A glutamate on a helix of the CxxH/CxxC protein from Brevibacillus sat at the centre of this site, ringed by side chains from both chains of an antibody Fv. All structures and binding outcomes described here came from computation, and none was measured.

Target sequence: MAKTIVIQGKETPLHEEHPIRVSCMEHIETELDDYVNYHDVAPDTFSIDEVELGEIPATCMECNQPGKIVLLHVKGM

Starting Fv: VH: QVQLVQSGAEVKKPGASVKVSCKAFGYNFTHYIIHWVRQAPGQGLEWVGWIFTGLGFTNYAQKFQGRVTMTRDTSISTAYMELSRLRSDDTAVYYCARIRYPSSAFAIWGQGTMVTVSS VL: DIQMTQSPSSVSASVGDRVTIACRASESISDKLNWYQQRPGKAPQLLIYAASNLQSGVPSRFSGSGSGTDFTLTINSLQPEDFATYYCQQNKSYPRTFGGGTKLEIK

Folding the sequences together gives this model.
């Protein structure tokens, strides 16, 4: 099954080898830093309001605060 | 070469506003957070806040909430910091700095902009 | 806010000396500690990131150590160009905070 997510109302294909991460404002630098460190790519970023996360929690993966930013890797970007 | 170039020195009266620019060269401007740090004459370094240039999100030190606004213009790779209702203790050199990956340390600094607030 | 306490506030030393500067955080910051050098009239420059990692282009006479709350910057074989003020800075949490600085003067 191809990995896709809806961004700004448009089904968008993603690189399957790179995760979808959610961050709050407090942890965005940590999440960006870790993404580059572990995956050797700068992630694409979107406001959480632009992305339909489905079963992925809309909470920061570093803490339990509401998420603000989604980090992922779009195919073709 | 990666560099940040800031606007020139400013002299302002109390109550005025100042807007300092920081133009980025040599890298993808929207991929990095830019921090603003100030240094009063003879004093240490003080964090003002940051802007995530890709999305325009900002985070300000509580001391500056309500007086600072950070913006950017991605078409010219330029970040801005505006400080309003200036007072004499806002006299400082204002630096922009870009983070590095990994660690998000401040690896690239602008040359600084002196802002003098005097009556 | 995490307070960063830096000591000494100033130090005088001779070329060739070994100089050690301490930085203490008010709570654990794991390895999220950076060191900067600021020469008079210039912007700060990154020396050490993540407690112990040398930034590209920084001479190997600089080293950093520590974790948690207690950190050290060491300059081995002090050179004339090392006359500057040194700042530690934590990036564990916001606001980002700096130590008060250590002014290194060459005898």
């Amino acid at each position: 099954m191809a990995k896709t997510i809806v961004i700004q109302g448009k089904e968008t294909p993603l690189h399957e080898e790179h995760p979808i991460r959610v961050s709050c404002m407090e942890h965005i630098e940590t999440e960006l830093d870790d993404y580059v460190n572990y995956h050797d790519v700068a992630p694409d970023t979107f406001s959480i309001d632009e992305v339909e996360l489905g079963e992925i929690p809309a909470t920061c993966m570093e803490c339990n605060q509401p998420g603000k930013i989604v980090l992922l890797h779009v195919k073709g970007m | 070469q990666v560099q940040l170039v800031q606007s020139g020195a400013e002299v302002k009266k109390p109550g005025a506003s100042v807007k300092v620019s920081c133009k980025a060269f040599g890298y993808n401007f929207t991929h990095y957070i830019i921090h603003w740090v100030r240094q009063a004459p003879g004093q240490g370094l003080e964090w003002v806040g940051w802007i995530f240039t890709g999305l325009g999100f900002t985070n300000y030190a509580q001391k500056f909430q309500g007086r600072v606004t950070m913006t950017r213009d991605t078409s010219i790779s330029t970040a801005y910091m505006e400080l309003s209702r200036l007072r004499s203790d806002d006299t400082a050199v204002y630096y922009c700095a870009r983070i590095r990956y990994p660690s998000s340390a401040f690896a690239i600094w602008g040359q600084g902009t002196m802002v003098t607030v005097s009556s | 806010d995490i307070q960063m306490t830096q000591s000494p506030s100033s130090v005088s030393a001779s070329v060739g000396d070994r100089v050690t500067i301490a930085c203490r955080a008010s709570e654990s910051i794991s390895d999220k500690l950076n060191w900067y050098q600021q020469r008079p009239g210039k912007a700060p420059q990154l020396l050490i990131y993540a407690a112990s990692n040398l930034q590209s282009g920084v001479p190997s006479r600089f080293s950093g150590s520590g974790s948690g709350t207690d950190f050290t910057l060491t300059i081995n074989s002090l050179q004339p160009e090392d006359f500057a003020t040194y700042y530690c800075q934590q990036n564990k949490s916001y606001p980002r905070t700096f130590g008060g600085g250590t002014k290194l003067e060459i005898k």

Binder residues are marked HC for the heavy chain or LC for the light chain, and are numbered sequentially along each. At the start, the central glutamate, target Glu29, made hydrogen bonds with HC His35 and LC Tyr94 and a salt bridge with LC Arg96. CDR-H2 covered a largely hydrophobic patch running from target Met25, Ile28 and Leu32 on the helix to Thr45, Phe46 and Ile69 on the strands. CDR-H3 lay along the helix as far as target Val36. Each step was made on the best design so far, the incumbent, and compared with it.

The first step changed HC Ser104 to Arg in CDR-H3 and LC Arg96 to Pro in CDR-L3. The serine had rested against target Glu29, and the arginine had paired with its charge. Computed binding stayed about level, and the starting design remained the incumbent. HC Arg104 lay against target Glu29 and Asp33 and hydrogen bonded to Thr30, while the proline made no lasting contact. The new arginine may have made up for the old one, or the salt bridge may have contributed little.

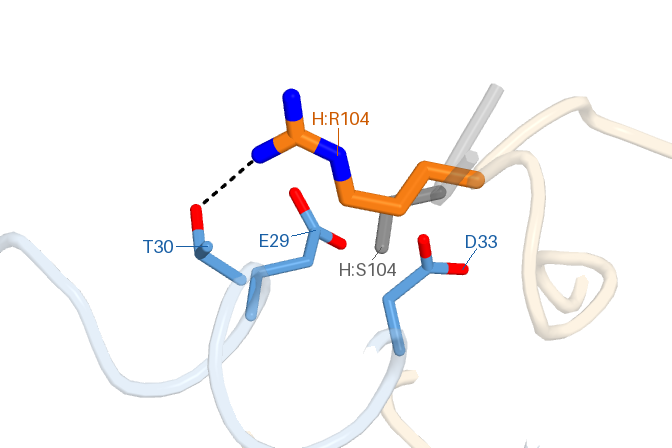
HC Ser104 to Arg, with the old side chain in gray, the new one in orange, and target Glu29, Thr30 and Asp33 in blue. Throughout, dashed lines are the polar contacts of just the one model drawn; the text goes by what most predictions agree on, which may be fewer bonds.

Next came HC Phe106 to Leu in CDR-H3 and LC Tyr94 to Ser in CDR-L3. The phenylalanine had no regular contact with the target, whereas the tyrosine leaned on target Glu26 and bonded to Glu29. The result was a predicted loss. LC Ser94 hydrogen bonded to target Glu26 but no longer reached Glu29, whose backbone gained a bond from HC Ser104. Losing the tyrosine's ring and reach was a plausible cause, though the leucine could also have altered the support for CDR-H3.

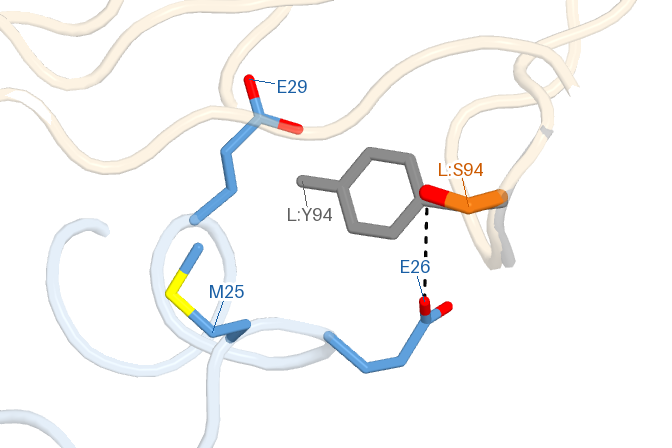
LC Tyr94 to Ser, beside target Met25, Glu26 and Glu29.

The third step combined HC Phe52 to Ala in CDR-H2 with HC Ser104 to His. The phenylalanine had covered target Leu32 and Thr45, and the serine had touched target Glu29. Predicted affinity fell sharply. The variant could not be placed reliably on the target, so there were no new contacts to interpret. Removing a ring from the hydrophobic patch probably hurt, but the histidine's share could not be separated.

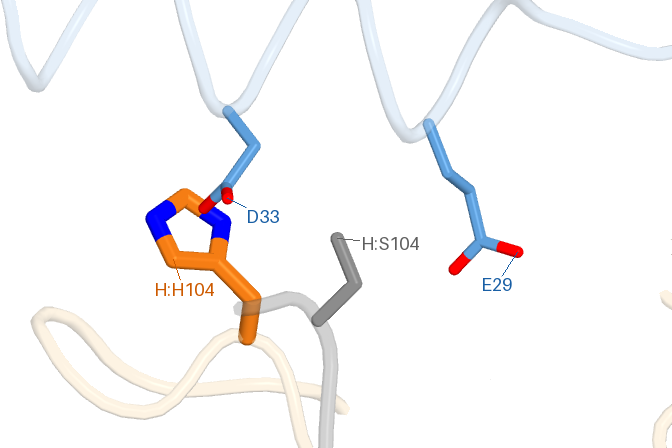
HC Ser104 to His, laid onto the incumbent's pose, with target Glu29 and Asp33.

HC Ile33 to Phe was tried alone, at a CDR-H1 position that sat against target Glu29 and Leu32. Computed binding went down a long way. The phenylalanine kept those neighbours and added target Ile28, so the contacts alone did not explain the loss. A rigid ring may have been too bulky for the space against the helix.

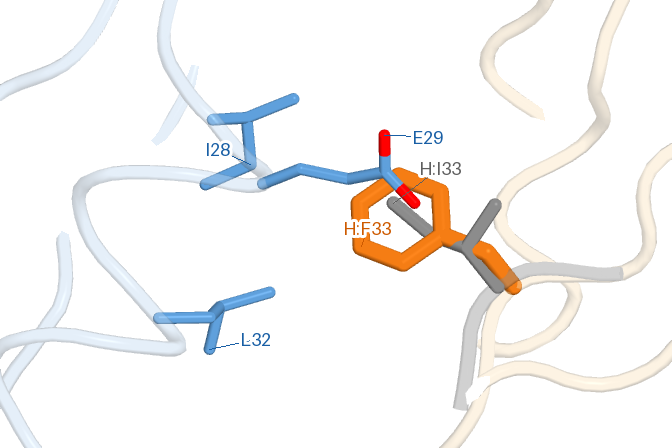
HC Ile33 to Phe, facing target Ile28, Glu29 and Leu32.

The fifth step changed HC Ile33 to Pro, again opposite target Glu29 and Leu32, and HC Leu55 to Phe, where CDR-H2 met target Thr45, Phe46 and Ile69. Predicted affinity fell. The proline kept target Glu29 but lost Leu32, while the phenylalanine retained the leucine's partners and added target Ser47. HC Phe52, Ile99 and Ser104 also picked up contacts. Together with the previous step, this suggested that isoleucine fitted its space particularly well, although the change at HC 55 might have contributed to the loss.

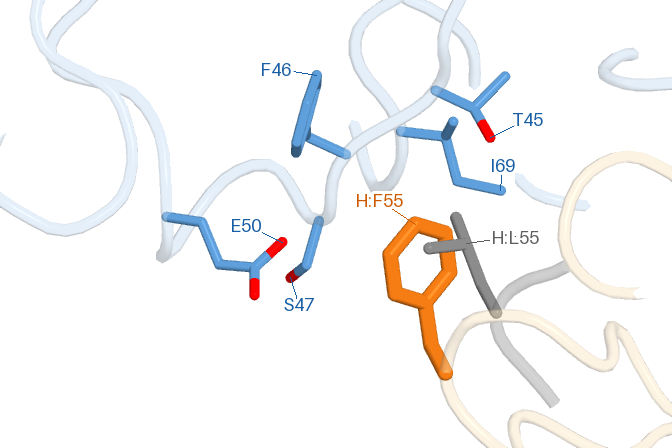
HC Leu55 to Phe, with target Thr45, Phe46, Ser47, Glu50 and Ile69.

With the starting design still the incumbent, HC Ser104 to Ile was paired with LC Asn91 to Asp in CDR-L3. The serine had lain against target Glu29, and the asparagine had no persistent target contact. There was no clear predicted gain or loss, and neither change was kept. The isoleucine touched target Glu29 and Asp33, and the aspartate stayed out of contact. HC His35 settled against target Glu29, HC Tyr101 traded target Leu32 and Asp33 for Asn37, and HC Ser103 lost its backbone hydrogen bond to target Asp33. These shifts may have cancelled out.

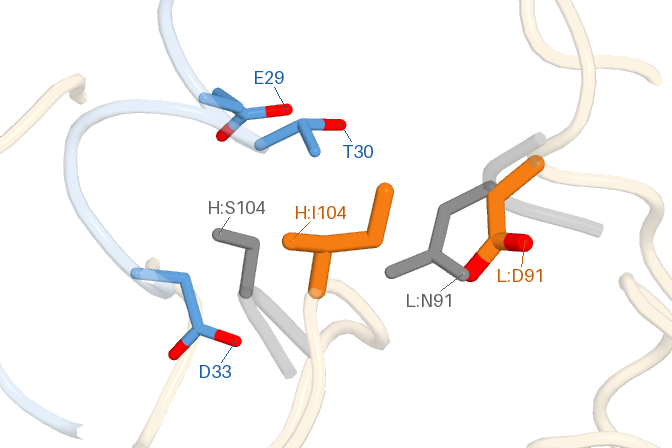
HC Ser104 to Ile and LC Asn91 to Asp, with target Glu29, Thr30 and Asp33.

The seventh step changed HC Gly54 to Asn in CDR-H2 and HC Tyr101 to Arg in CDR-H3. The glycine had made no stable contact, and the tyrosine had lain across target Leu32, Asp33 and Val36. Computed binding went up, and this variant became the incumbent. HC Asn54 hydrogen bonded to target Thr45, including its backbone. HC Arg101 kept the tyrosine's neighbours and formed a salt bridge with target Asp33, while LC Tyr94 gained a backbone hydrogen bond with target Glu26. Either change could have been responsible: an amide suits exposed polar groups on a strand, and arginine offers an acidic helix both a nonpolar stem and a positive tip.

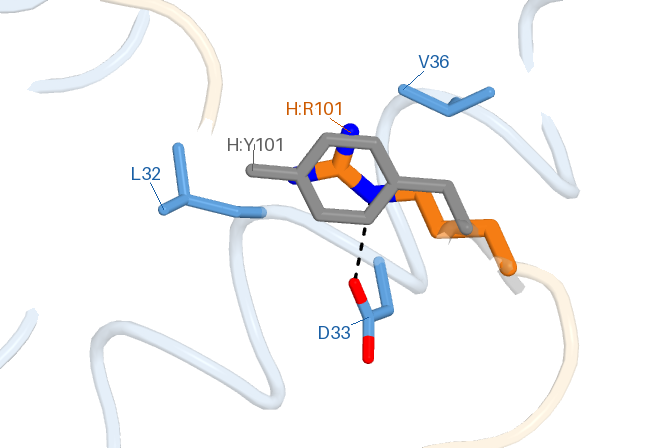
HC Tyr101 to Arg, alongside target Leu32, Asp33 and Val36.

On that background came HC Asn54 to Ser and HC Ser103 to Thr. The asparagine had been bonded to target Thr45, and the CDR-H3 serine by now only grazed target Asp33. A predicted loss followed, and both changes were dropped. HC Ser54 still bonded to target Thr45 but no longer to its backbone, the threonine remained marginal, and HC Phe52 gained contact with target Ile69. The likeliest reading was that serine was too short to do all of the asparagine's work.

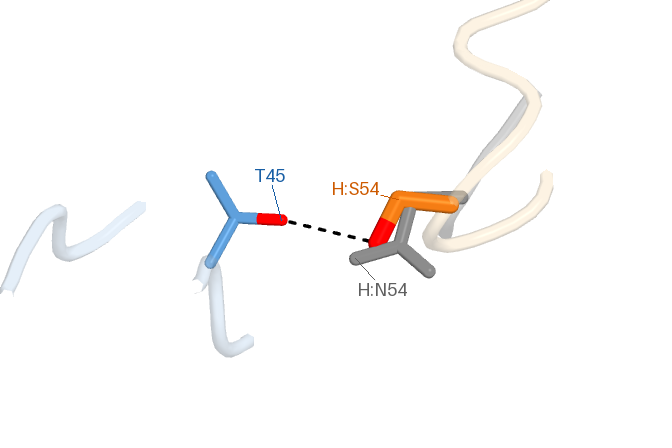
HC Asn54 to Ser, next to target Thr45.

The ninth step joined HC Trp50 to Val in CDR-H2 with LC Lys92 to His in CDR-L3. The tryptophan had covered target Met25 and Ile28, while the lysine had no settled target partner. Predicted affinity fell steeply. The valine reached neither hydrophobic residue and only brushed target Glu29, the histidine skimmed target Glu26, and HC Arg101 lost its packing against target Asp33. A gap left by the large indole ring was the probable cause, though that change was not tested alone.

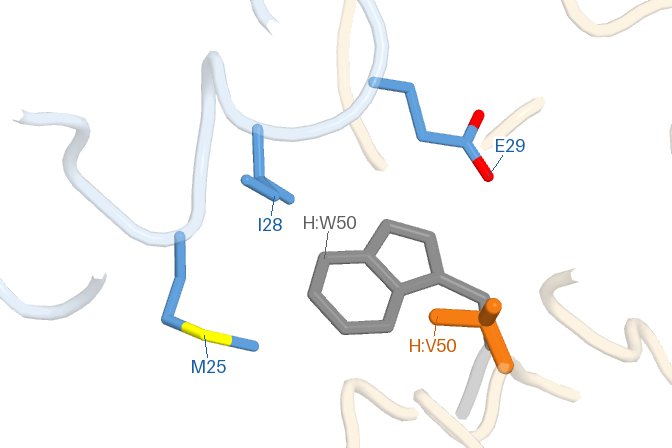
HC Trp50 to Val, with target Met25, Ile28 and Glu29.

HC His35 to Trp in CDR-H1 was then tried with LC Tyr94 to Arg. Both old residues had hydrogen bonded to target Glu29, and the tyrosine had also held target Glu26. The predicted loss was large. No dependable bound arrangement emerged, which left the cause uncertain. Tryptophan may have crowded the glutamate, and adding a positive charge nearby was evidently not enough to offset the disruption.

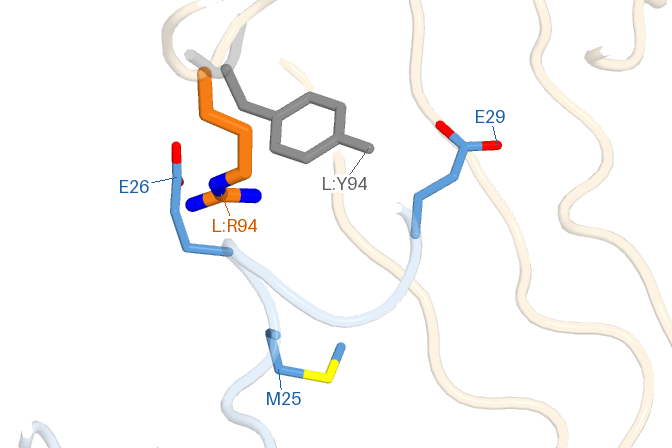
LC Tyr94 to Arg, laid onto the incumbent's pose, with target Met25, Glu26 and Glu29.

The eleventh step was a single change, HC Ser104 to Leu. In this incumbent the serine had hydrogen bonded to target Asp33. Predicted affinity rose, and the leucine was carried forward. It spread over target Glu29, Thr30 and Asp33, and HC His35 came to rest against target Glu29. Meanwhile HC Arg101 left target Leu32, and target Glu29 lost its hydrogen bond with LC Tyr94 and its salt bridge with LC Arg96. Better coverage of the helix apparently outweighed those losses. Isoleucine and arginine had brought no gain here, perhaps because of their shape or chemistry, or because of the changes that accompanied them.

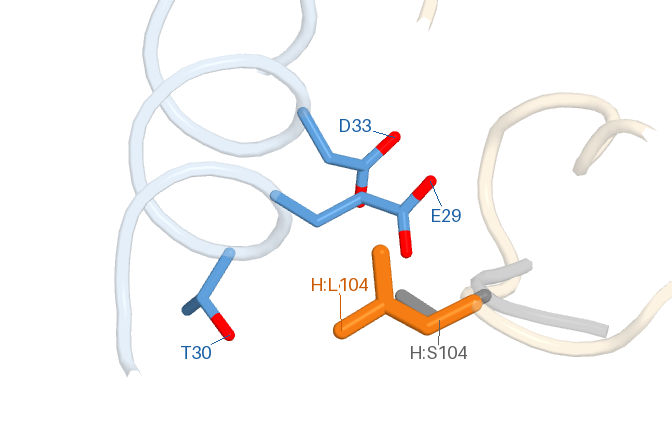
HC Ser104 to Leu, opposite target Glu29, Thr30 and Asp33.

Next were HC Thr58 to Met in CDR-H2 and LC Ser93 to Arg in CDR-L3. The old residues had made only glancing contact, with target Met25 and Glu26 respectively. Computed binding hardly moved, and the incumbent stood. The longer side chains engaged those residues no more closely, probably because both positions lay at the rim of the interface.

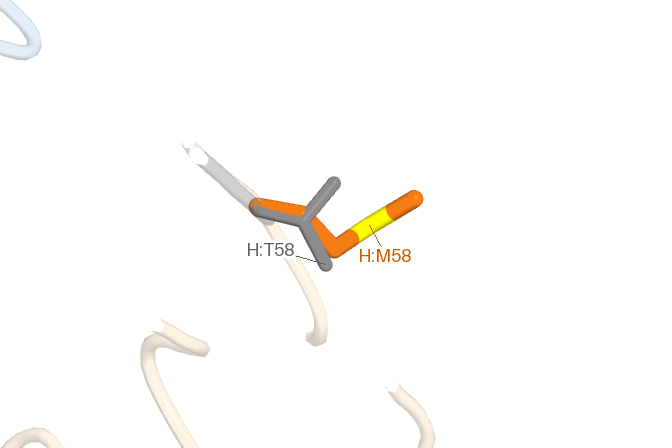
HC Thr58 to Met, with no target residue near enough to be drawn.

The thirteenth step changed HC His31 to Asn in CDR-H1 and HC Pro102 to Gly in CDR-H3. The histidine had rested on Ala42 in a target loop, and the proline had scarcely met target Asp33. The pair gave a predicted gain, and both changes entered the incumbent. HC Asn31 only brushed target Leu32 and Ala42, but HC Gly102 and Ser103 both made backbone hydrogen bonds to target Asp33. That aspartate lost its salt bridge with HC Arg101 and its contact with HC Leu104. Glycine has the backbone NH that proline lacks, and its flexibility may have let the loop turn toward the carboxylate, although a contribution from the asparagine could not be excluded.

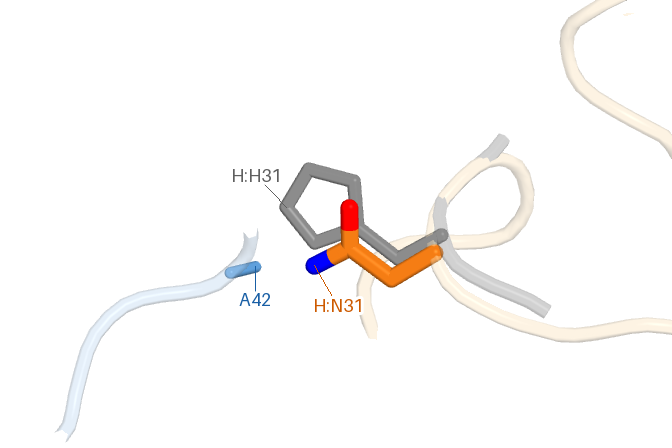
HC His31 to Asn, near target Ala42.

HC Phe52 to Trp was then combined with LC Tyr94 to His. The phenylalanine had sat on target Ile28, Leu32 and Thr45, while the tyrosine held target Glu26 and was again bonded to Glu29. Computed binding went down heavily. The tryptophan added target Ile69, which HC Leu55 lost, and the histidine kept target Glu26 but missed Glu29. The larger ring may have displaced its neighbour, and the histidine may have been too short, but the two effects could not be told apart.

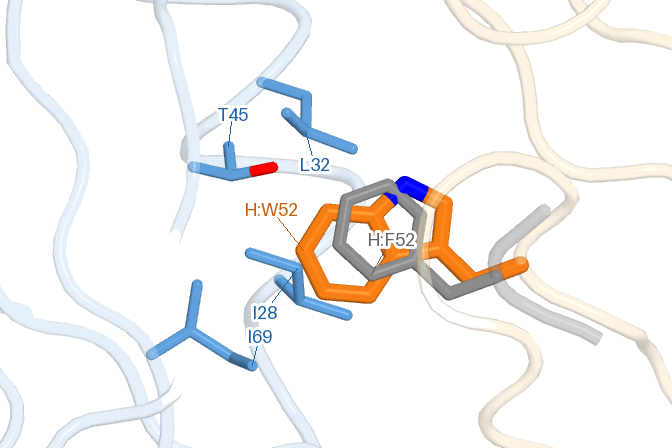
HC Phe52 to Trp, among target Ile28, Leu32, Thr45 and Ile69.

The fifteenth step changed LC Ser93 to Ile, where the serine had lightly touched target Glu26. Predicted affinity was essentially unchanged, and the serine stayed. The isoleucine was just as marginal, and HC Ser103 lost its backbone bond to target Asp33. As with arginine earlier, the side chain at LC 93 seemed to matter little.

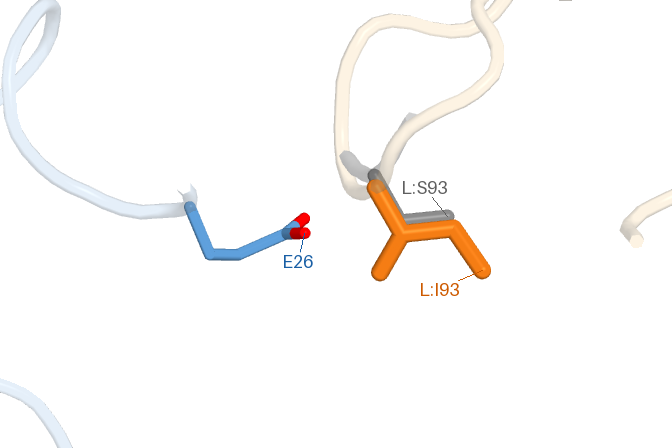
LC Ser93 to Ile, beside target Glu26.

The best design overall was the incumbent from the thirteenth step, carrying HC His31 to Asn, Gly54 to Asn, Tyr101 to Arg, Pro102 to Gly and Ser104 to Leu, with the LC unchanged. Its predicted gain over the start was large, and its interface was modelled with confidence.

Final Fv: VH: QVQLVQSGAEVKKPGASVKVSCKAFGYNFTNYIIHWVRQAPGQGLEWVGWIFTNLGFTNYAQKFQGRVTMTRDTSISTAYMELSRLRSDDTAVYYCARIRRGSLAFAIWGQGTMVTVSS VL: DIQMTQSPSSVSASVGDRVTIACRASESISDKLNWYQQRPGKAPQLLIYAASNLQSGVPSRFSGSGSGTDFTLTINSLQPEDFATYYCQQNKSYPRTFGGGTKLEIK

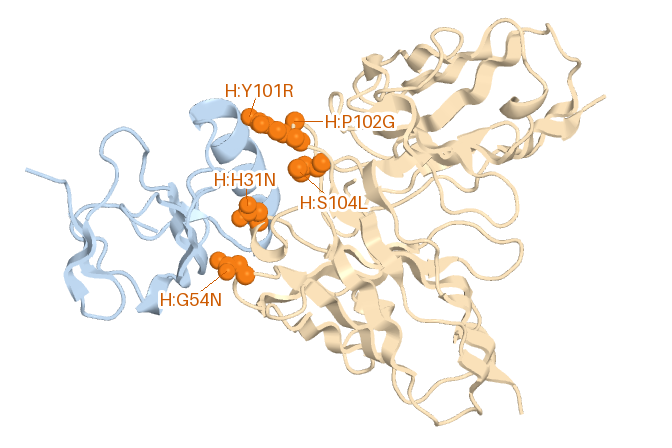
The whole final complex, with the target in pale blue, the binder in pale orange and the side chains that differ from the start as orange spheres.

The predictions favored a close, partly polar enclosure for target Glu29. HC His35 and LC Tyr94 supplied hydrogen bonds, and HC Ile33, Ile99 and Leu104 supplied aliphatic walls, the leucine being the only gain traced to a single change. The salt bridge from LC Arg96 appeared dispensable. Over the hydrophobic patch, the favored set was tryptophan at HC 50, phenylalanine at HC 52 and leucine at HC 55, alongside the unvaried HC Phe57, with asparagine at HC 54 bonding to target Thr45. Further along the helix, the best design met target Asp33 with the backbone of HC Gly102 and Ser103, while HC Arg101 reached target Val36 and Asn37 and formed a salt bridge with Asp40.

The predictions argued most directly against an aromatic ring at HC 33. Shrinking HC Trp50, resizing HC Phe52 in either direction, enlarging HC His35 or Leu55, shortening HC Asn54 and replacing LC Tyr94 all accompanied predicted losses, though always alongside a second change. Larger side chains at HC 58 and LC 93 offered no clear benefit. In the models, this target rewarded side chains sized to their space and hydrogen bond donors that could reach their partners, while extra bulk or positive charge alone was not enough.